The target is a DUF72 domain-containing protein from Thermoprotei.

Target sequence: MEFFVGTSGWLYDWNEDSSLDWYVRYSGLNAIELNASFYRFPFRNQVLSWVRKGSSLRWSIKVHKYITHVKRLREDALDAWRRFKELFTPLDKYVDFYLFQLPPNFTYSGENAERIILFARENGLGWRFAVEFRNK

Starting minibinder sequence: MKIFFLNIPLKKGRHRIPIIVILRDPTEEDREELLRVIRELVEAERRSEEDTPDAELRFARALLERMR

Co-folded model of the target and the binder:
Amino acid sequence: MEFFVGTSGWLYDWNEDSSLDWYVRYSGLNAIELNASFYRFPFRNQVLSWVRKGSSLRWSIKVHKYITHVKRLREDALDAWRRFKELFTPLDKYVDFYLFQLPPNFTYSGENAERIILFARENGLGWRFAVEFRNK
Amino acid sequence: MKIFFLNIPLKKGRHRIPIIVILRDPTEEDREELLRVIRELVEAERRSEEDTPDAELRFARALLERMR
């Protein structure tokens, strides 16, 4: 059994340098959830910096809100998803899963379940496709 | 490979970023032990009179240490 603990993001009052480097060196933790990616597609140089500094961590990546909240996993979200995922190619071997946090008004239904299934078939993630419901 | 993921909010009603836990290929016993340790640490934090800026870091470190 492998066991990993971390936080969502690394920018907290206890992070003396407000940096990933401090988190890796001094937090004592071995996992991280990337939360900033929910709000912005990262620049490639940011991802490369994360690889250089954070390769000892296990990563989860929170998927951008355009894909989950605006497009709500419709078929036309796949282009944005593929562009998003391509940016993470250098980090991907350290990523345990990609987290698709759905908005509160994305309720369980046959239509929504089928939408998730169809998206899963085309997203290329297999078991690394994680979905979080916030309502029901 | 099986992944068990938990998100643990430490404080009620205050804006807090949750602590994440990842287990790879856990047994049922591993999951039960994790939940037991989490309950113990949450109770210990509830007994604390002070809300310090590093409370979530202390909790995360204690959890990692207790679980090896």
């Amino acid at each position: 059994m492998e066991f990993f603990v971390g936080t969502s993001g690394w920018l907290y009052d206890w992070n003396e340098d407000s940096s990933l480097d401090w988190y890796v060196r001094y937090s004592g933790l071995n996992a991280i959830e990337l939360n900033a990616s929910f709000y912005r597609f990262p620049f490639r140089n940011q991802v490369l910096s994360w690889v250089r500094k954070g390769s000892s961590l296990r990563w989860s990546i929170k998927v951008h809100k355009y894909i989950t909240h605006v497009k709500r996993l419709r078929e036309d979200a796949l282009d944005a998803w593929r562009r998003f995922k391509e940016l993470f190619t250098p980090l991907d071997k350290y990523v345990d899963f990609y987290l698709f946090q759905l908005p509160p008004n994305f309720t369980y239904s046959g239509e929504n379940a089928e939408r998730i299934i169809l998206f899963a078939r085309e997203n290329g993630l297999g078991w690394r496709f994680a979905v979080e419901f916030r309502n029901k | 490979m099986k992944i068990f993921f938990l998100n643990i909010p430490l404080k009620k009603g205050r804006h807090r970023i949750p602590i994440i836990v990842i287990l790879r290929d856990p047994t049922e016993e591993d999951r039960e032990e994790l939940l037991r340790v989490i309950r113990e640490l949450v109770e210990a934090e509830r007994r604390s009179e002070e809300d310090t800026p590093d409370a979530e870091l202390r909790f995360a470190r204690a959890l990692l240490e207790r679980m090896r």

All structures and binding effects described here were computed, and none was tested experimentally.

## Trial 1: Ala60→Val

Computational scoring placed Ala60→Val below the starting design, which remained the reference, meaning the best design so far. In the binder's second helix, Ala60 had rested against target Leu29. Valine kept that contact and added target Val5, but elsewhere binder Asp54 left target Trp14 and binder Ile3 left target Asp96. Valine branches close to the backbone and suits helices less well than alanine, which may have outweighed the extra packing.

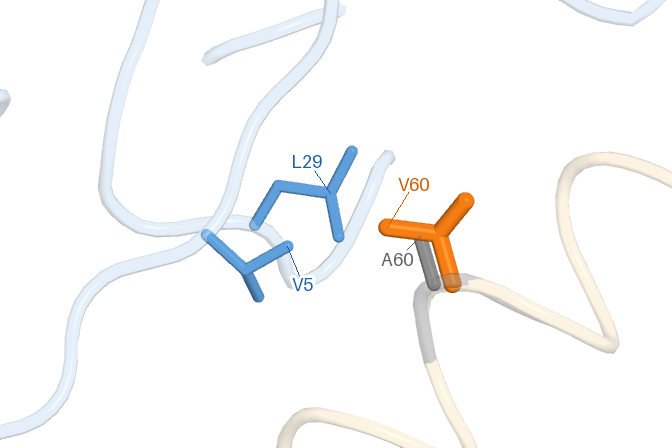
Ala60→Val beside target Val5 and Leu29, with the old side chain gray, the new one orange and target residues blue, as in all close-ups. Only one of the repeated predictions is pictured each time, with dashes for its possible hydrogen bonds; some don't hold up in repeat predictions, and the text doesn't count them.

## Trial 2: Ala60→Met

Ala60→Met was classed as affinity-enhancing in the prediction and became the reference. Methionine retained target Leu29 and reached both Val5 and Thr7 on a target strand. Valine had also touched Val5, so that contact alone was evidently not enough. A long, flexible side chain that sits comfortably in a helix probably filled the space with less strain.

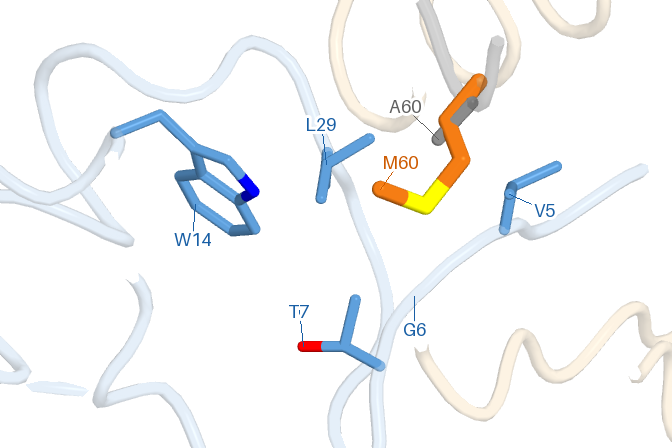
Ala60→Met with target Val5, Gly6, Thr7, Trp14 and Leu29.

## Trial 3: Pro18→Asp

Computationally, the binder carrying Pro18→Asp bound less favorably than the reference, and the change was dropped. Position 18 lay in the binder's second strand, which paired with a target strand through backbone hydrogen bonds. Aspartate preserved the backbone bond to target Ser8 but lost proline's packing against that residue. Exchanging a rigid ring for a flexible, charged side chain may have loosened this end of the pairing.

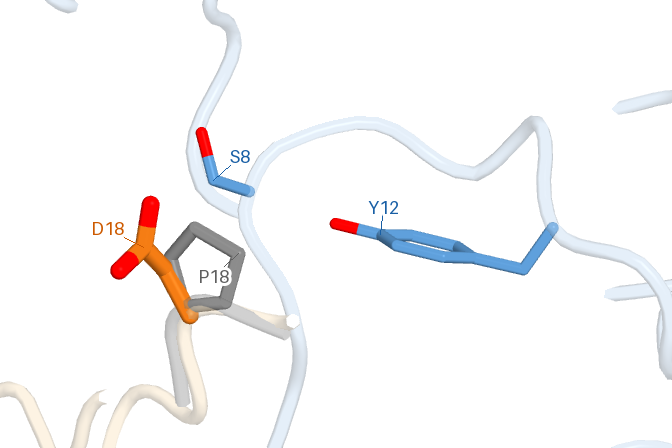
Pro18→Asp near target Ser8 and Tyr12.

## Trial 4: Ile19→Val, Ile20→Ala and Leu63→Ile

With Ile19→Val, Ile20→Ala and Leu63→Ile together, predicted affinity sank far below the reference, and none was kept. The complex could not be modeled reliably, leaving only the old contacts as a guide. In the second strand, Ile19 had only grazed target Val5 and Gly6, whereas Ile20 had made a backbone hydrogen bond to Gly6 and packed against Thr7 and Glu33. Leu63, in the second helix, had covered target Phe3 and Val5. Lost bulk at 20 and altered branching at 63 were both plausible causes.

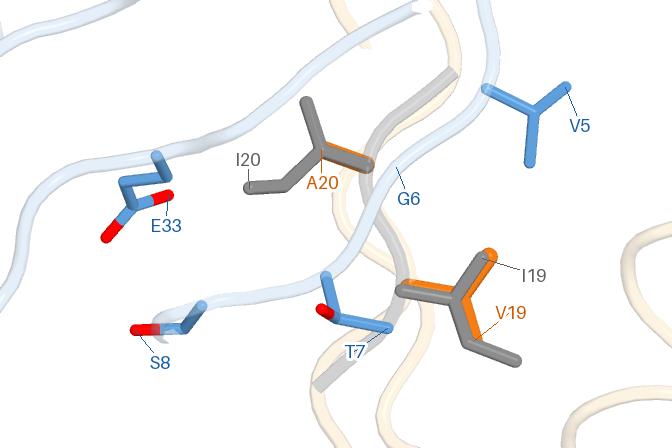
Ile20→Ala and Ile19→Val with target Val5, Gly6, Thr7, Ser8 and Glu33.

## Trial 5: Leu64→Phe

Leu64→Phe rendered the binder much less potent in the model and was discarded. From the second helix, leucine had nestled among target Phe3, Val5 and Leu29. The variant gave no trustworthy bound structure. Although phenylalanine is also hydrophobic, its broad, rigid ring may not have fitted the space between helix and target.

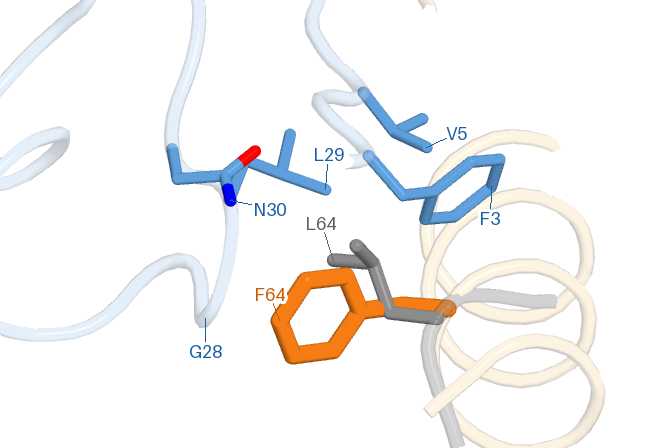
Leu64→Phe with target Phe3, Val5, Gly28, Leu29 and Asn30.

## Trial 6: Ile17→Trp and Leu57→Arg

The calculation placed Ile17→Trp with Leu57→Arg far below the reference, which stayed unchanged. Ile17, in the second strand, had touched target Thr7 and Tyr12, while Leu57, in the second helix, had lain against target Trp14, Ser27 and Leu29. No dependable binding arrangement emerged. Tryptophan may have crowded the first site, or arginine may have brought an unpaired charge into the largely nonpolar second one.

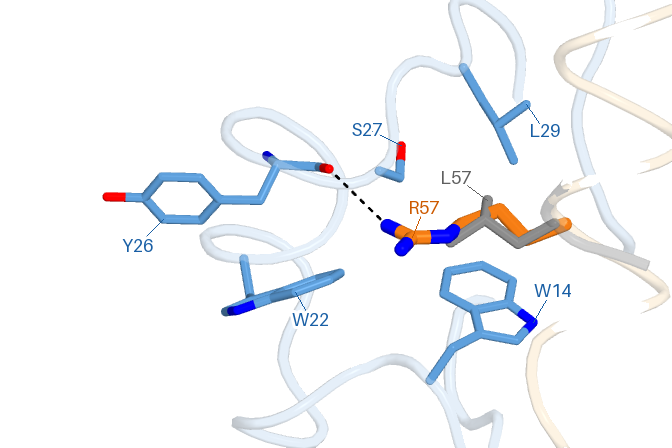
Leu57→Arg with target Trp14, Trp22, Tyr26, Ser27 and Leu29.

## Trial 7: Phe5→Arg, Ile17→Val and Arg24→His

The combination of Phe5→Arg, Ile17→Val and Arg24→His was predicted to enhance affinity, and all three entered the reference. In the binder's first strand, Phe5 had packed against target Leu99. Arginine kept that contact and added salt bridges to target Glu33 and Glu132, despite lying near the target's positive Lys62. Val17 touched target Thr7 and Tyr12 as isoleucine had.

At the other end of the second strand, Arg24 had formed salt bridges with target Glu2 and Asp96 but sat close to target Arg58. Histidine replaced those bridges with hydrogen bonds, avoided the like-charge pairing and kept the backbone bond to Glu2. Better charge matching was a reasonable explanation, though no single change could be credited.

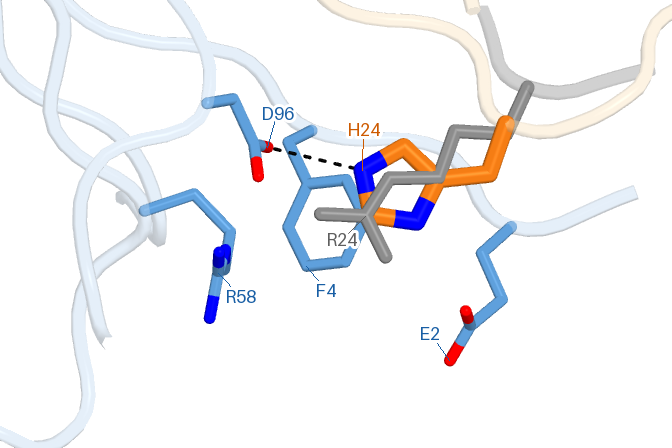
Arg24→His with target Glu2, Phe4, Arg58 and Asp96.

## Trial 8: Leu23→Met and Met67→Phe

In the model, the binder carrying Leu23→Met and Met67→Phe bound more favorably than the reference and replaced it. Leu23, in the second strand, and Met67, near the end of the second helix, had both touched target Phe3. Each new side chain kept that contact and also reached target Met1. Together they probably enclosed the target's hydrophobic N-terminal segment more fully.

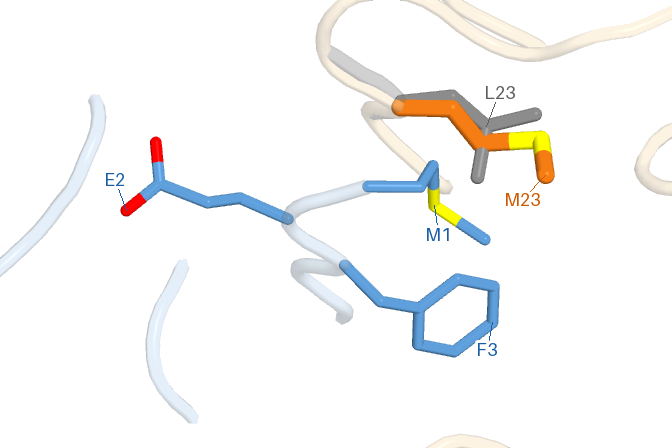
Leu23→Met with target Met1, Glu2 and Phe3.

## Trial 9: Asp54→Asn, Leu57→Phe and Leu63→Phe

The expected affinity of the Asp54→Asn, Leu57→Phe and Leu63→Phe variant fell far below the reference, so it was set aside. All three positions lay in the second helix. Asp54 had touched target Trp14, Leu57 had met target Trp14, Ser27 and Leu29, and Leu63 had met target Phe3 and Val5. The variant's placement was too uncertain to interpret. An added ring may have kept the helix from seating, but the responsible change was not isolated.

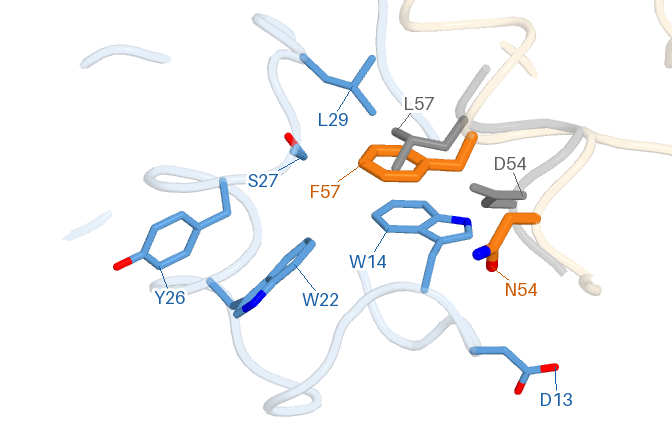
Leu57→Phe and Asp54→Asn with target Asp13, Trp14, Trp22, Tyr26, Ser27 and Leu29.

## Trial 10: Lys2→Arg and Leu35→Glu

Lys2→Arg with Leu35→Glu left the binder neither more nor less potent in the prediction, and the pair was not adopted. Position 2, in the first strand, only brushed target Phe97 with either positive side chain. Position 35, in the first helix, had no consistent contact before or after. Such peripheral sites probably had little influence on the interface.

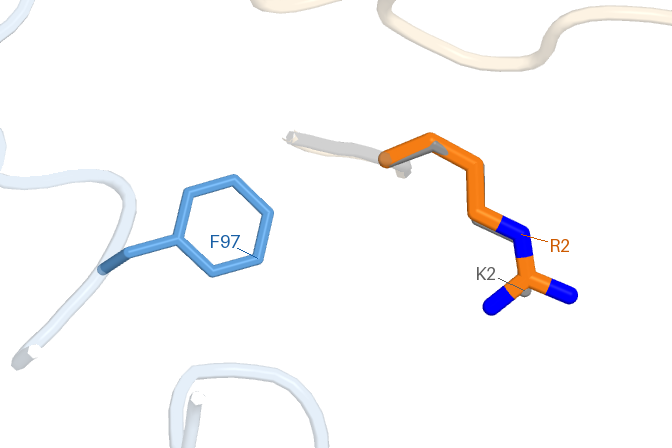
Lys2→Arg near target Phe97.

## Trial 11: Leu64→Val

Scoring of the modeled complex put Leu64→Val below the reference, and leucine stayed. In the current design it touched target Phe3, Phe4, Val5 and Leu29, of which valine reached only Val5. Binder Phe67 also lost target Met1. With phenylalanine apparently too bulky and valine too short, this site seemed to select for shape as well as hydrophobicity.

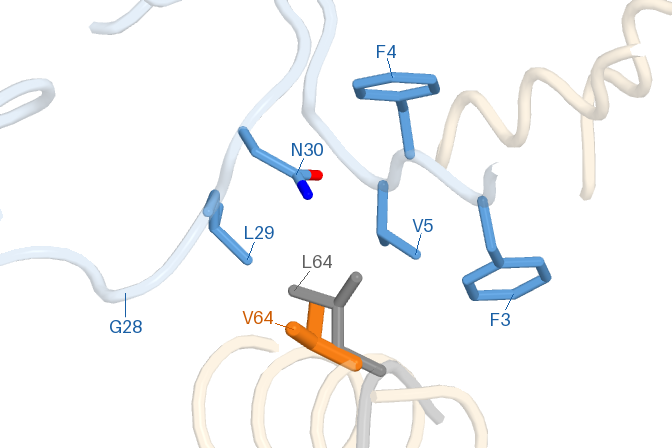
Leu64→Val with target Phe3, Phe4, Val5, Gly28, Leu29 and Asn30.

## Trial 12: Phe4→Val

Binder Phe4→Val was computed to be strongly affinity-reducing and was rejected. Neither side chain at this first-strand position made lasting contact with the target. Binder Ile20 lost target Ile32 and binder Ile22 lost target Asp96, but these shifts hardly explained so large a drop. The ring may have supported the binder's own fold and so positioned its binding strand.

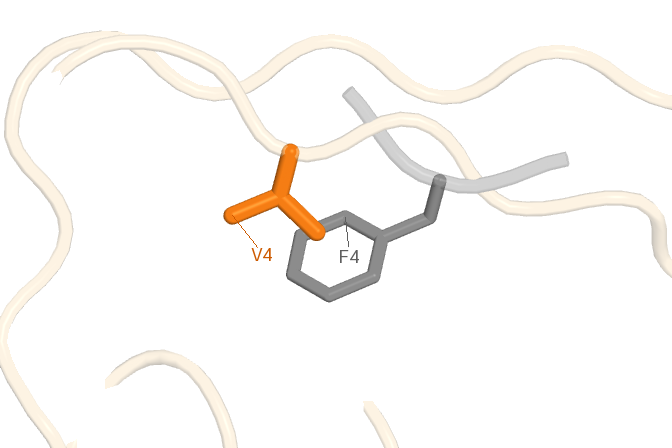
Binder Phe4→Val, with the old binder laid onto the new pose and no target residue close enough to draw.

## Trial 13: Asp30→Glu and Leu64→Tyr

Computationally, the binder with Asp30→Glu and Leu64→Tyr bound far less favorably than the reference, and neither change was retained. Glu30, in the first helix, touched target Met1 just as aspartate had. Tyr64 gave up leucine's whole hydrophobic site and met only target Asn30, while binder His24 lost a hydrogen bond to target Glu2. The earlier phenylalanine result made tyrosine the likelier cause, although it was not tested alone.

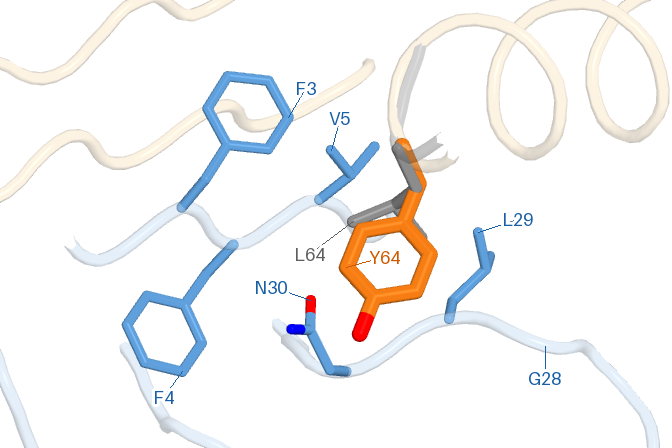
Leu64→Tyr with target Phe3, Phe4, Val5, Gly28, Leu29 and Asn30.

## Trial 14: Leu57→Tyr

The Leu57→Tyr variant's predicted affinity stayed about level with the reference, which kept its leucine. Tyrosine preserved the packing against target Trp14, Ser27 and Leu29 and added a hydrogen bond to the Ser27 backbone. However, binder Arg61 lost its bond to the target Tyr26 backbone, and binder Pro18 lost its backbone bond to target Ser8. Gains and losses may have canceled. Since a ring could fit here, aromatic bulk at 57 seemed a less likely explanation for trial 9.

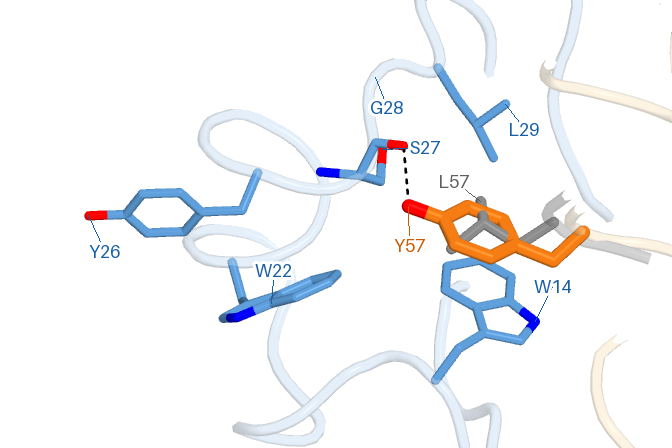
Leu57→Tyr with target Trp14, Trp22, Tyr26, Ser27, Gly28 and Leu29.

## Trial 15: Arg61→Asn and Leu63→Gln

Arg61→Asn with Leu63→Gln made the binder far less potent by prediction, and both were dropped. From the second helix, Arg61 had hydrogen-bonded to the backbone of target Tyr26 and Ser27, and Leu63 had covered target Phe3 and Val5. Modeling produced no credible complex. Asparagine was perhaps too short to reach those backbone groups, and polar glutamine may have been a poor partner for the hydrophobic patch.

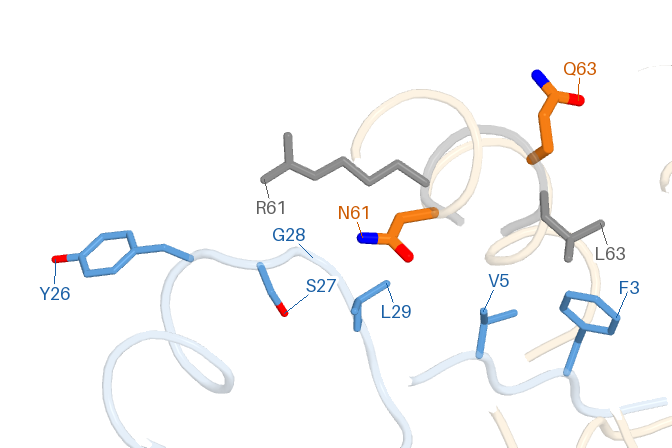
Arg61→Asn and Leu63→Gln, laid onto the earlier design's pose, with target Phe3, Val5, Tyr26, Ser27, Gly28 and Leu29.

## Trial 16: Leu63→Met and Phe67→Arg

Computed scoring placed Leu63→Met with Phe67→Arg far below the reference, so neither was carried forward. Met63 kept target Val5 but lost Phe3. Arg67 still touched target Phe3 and hydrogen-bonded to its backbone, but lost target Met1. The binder's second strand also loosened: Ile22 left target Phe4, Met23 left target Phe3, and His24 lost its backbone bond to target Glu2. A new polar bond apparently could not make up for disrupting this nonpolar cluster.

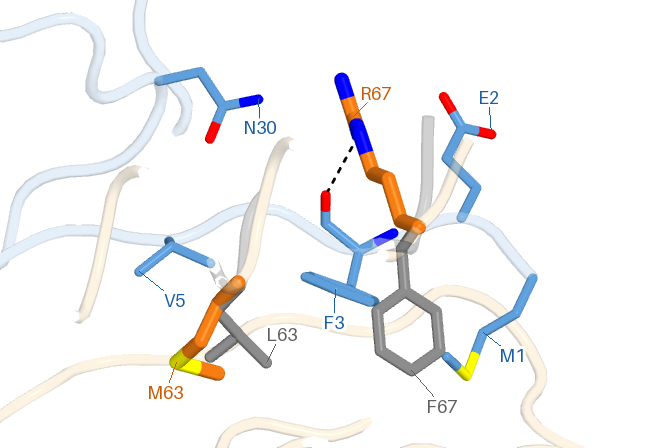
Phe67→Arg and Leu63→Met with target Met1, Glu2, Phe3, Val5 and Asn30.

## Trial 17: Arg14→Lys and Ile19→Val

The prediction classed Arg14→Lys with Ile19→Val as affinity-enhancing, and this variant became the reference. Loop position 14 had no persistent target contact with either residue, and position 19 still only skimmed target Val5 and Gly6. Elsewhere, binder Pro18 took over from Val17 against target Tyr12, binder Met60 reached target Trp14, and binder Arg5 packed against target Glu33. The changed residues' own contacts did not explain the gain, which may have come from a subtle reseating. The result also suggested that Ile19→Val had not been the main problem in trial 4.

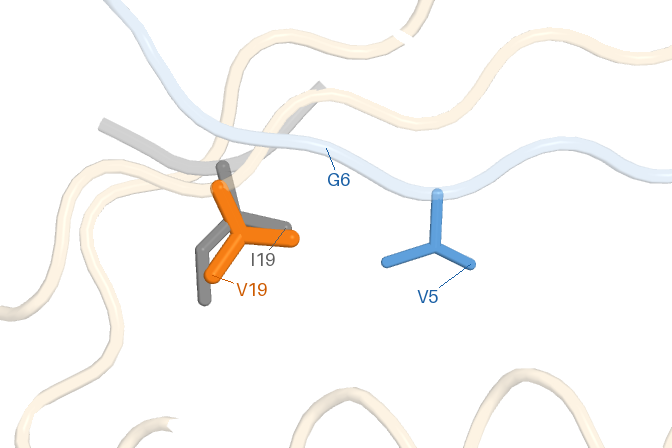
Ile19→Val beside target Val5 and Gly6.

## The final design and the target's preferences

The best design overall carried Phe5→Arg, Arg14→Lys, Ile17→Val, Ile19→Val, Leu23→Met, Arg24→His, Ala60→Met and Met67→Phe. It was predicted to bind far better than the starting design, with a confidently modeled interface.

Final sequence: MKIFRLNIPLKKGKHRVPVIVIMHDPTEEDREELLRVIRELVEAERRSEEDTPDAELRFMRALLERFR

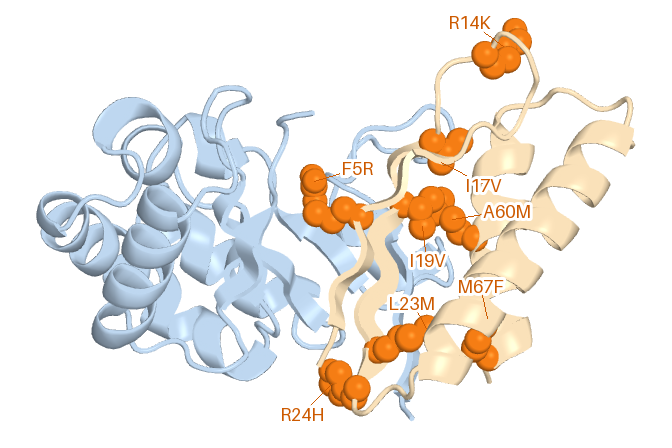
The final complex, with the target pale blue, the binder pale orange and side chains that differ from the start as orange spheres.

The predictions favored a binder strand paired with the target's N-terminal strand, with backbone bonds from binder positions 20, 22 and 24 to target Gly6, Phe4 and Glu2. Hydrophobic side chains at 20 to 23 packed around this pairing, and proline was preferred to aspartate at 18.

Alongside it, the predictions favored a nonpolar helix face over target Met1, Phe3, Val5, Trp14 and Leu29. This meant leucine or tyrosine at binder position 57, long, flexible methionine at 60, leucine at 63 and 64, and phenylalanine at 67 together with Met23. Leucine outperformed both smaller and aromatic replacements at 64. Every variant altering Leu63 fared much worse, though each carried other changes too.

Polar groups were favored where they had partners: binder Arg5 by target Glu33 and Glu132, binder His24 by target Glu2 and Asp96, and binder Arg61 at the backbone of target Tyr26 and Ser27. The evidence for these came from combined changes. The predictions argued against valine at 60, against charged or polar side chains in the helix's hydrophobic contacts, and against shrinking binder Phe4, which mattered even without a steady contact with the target.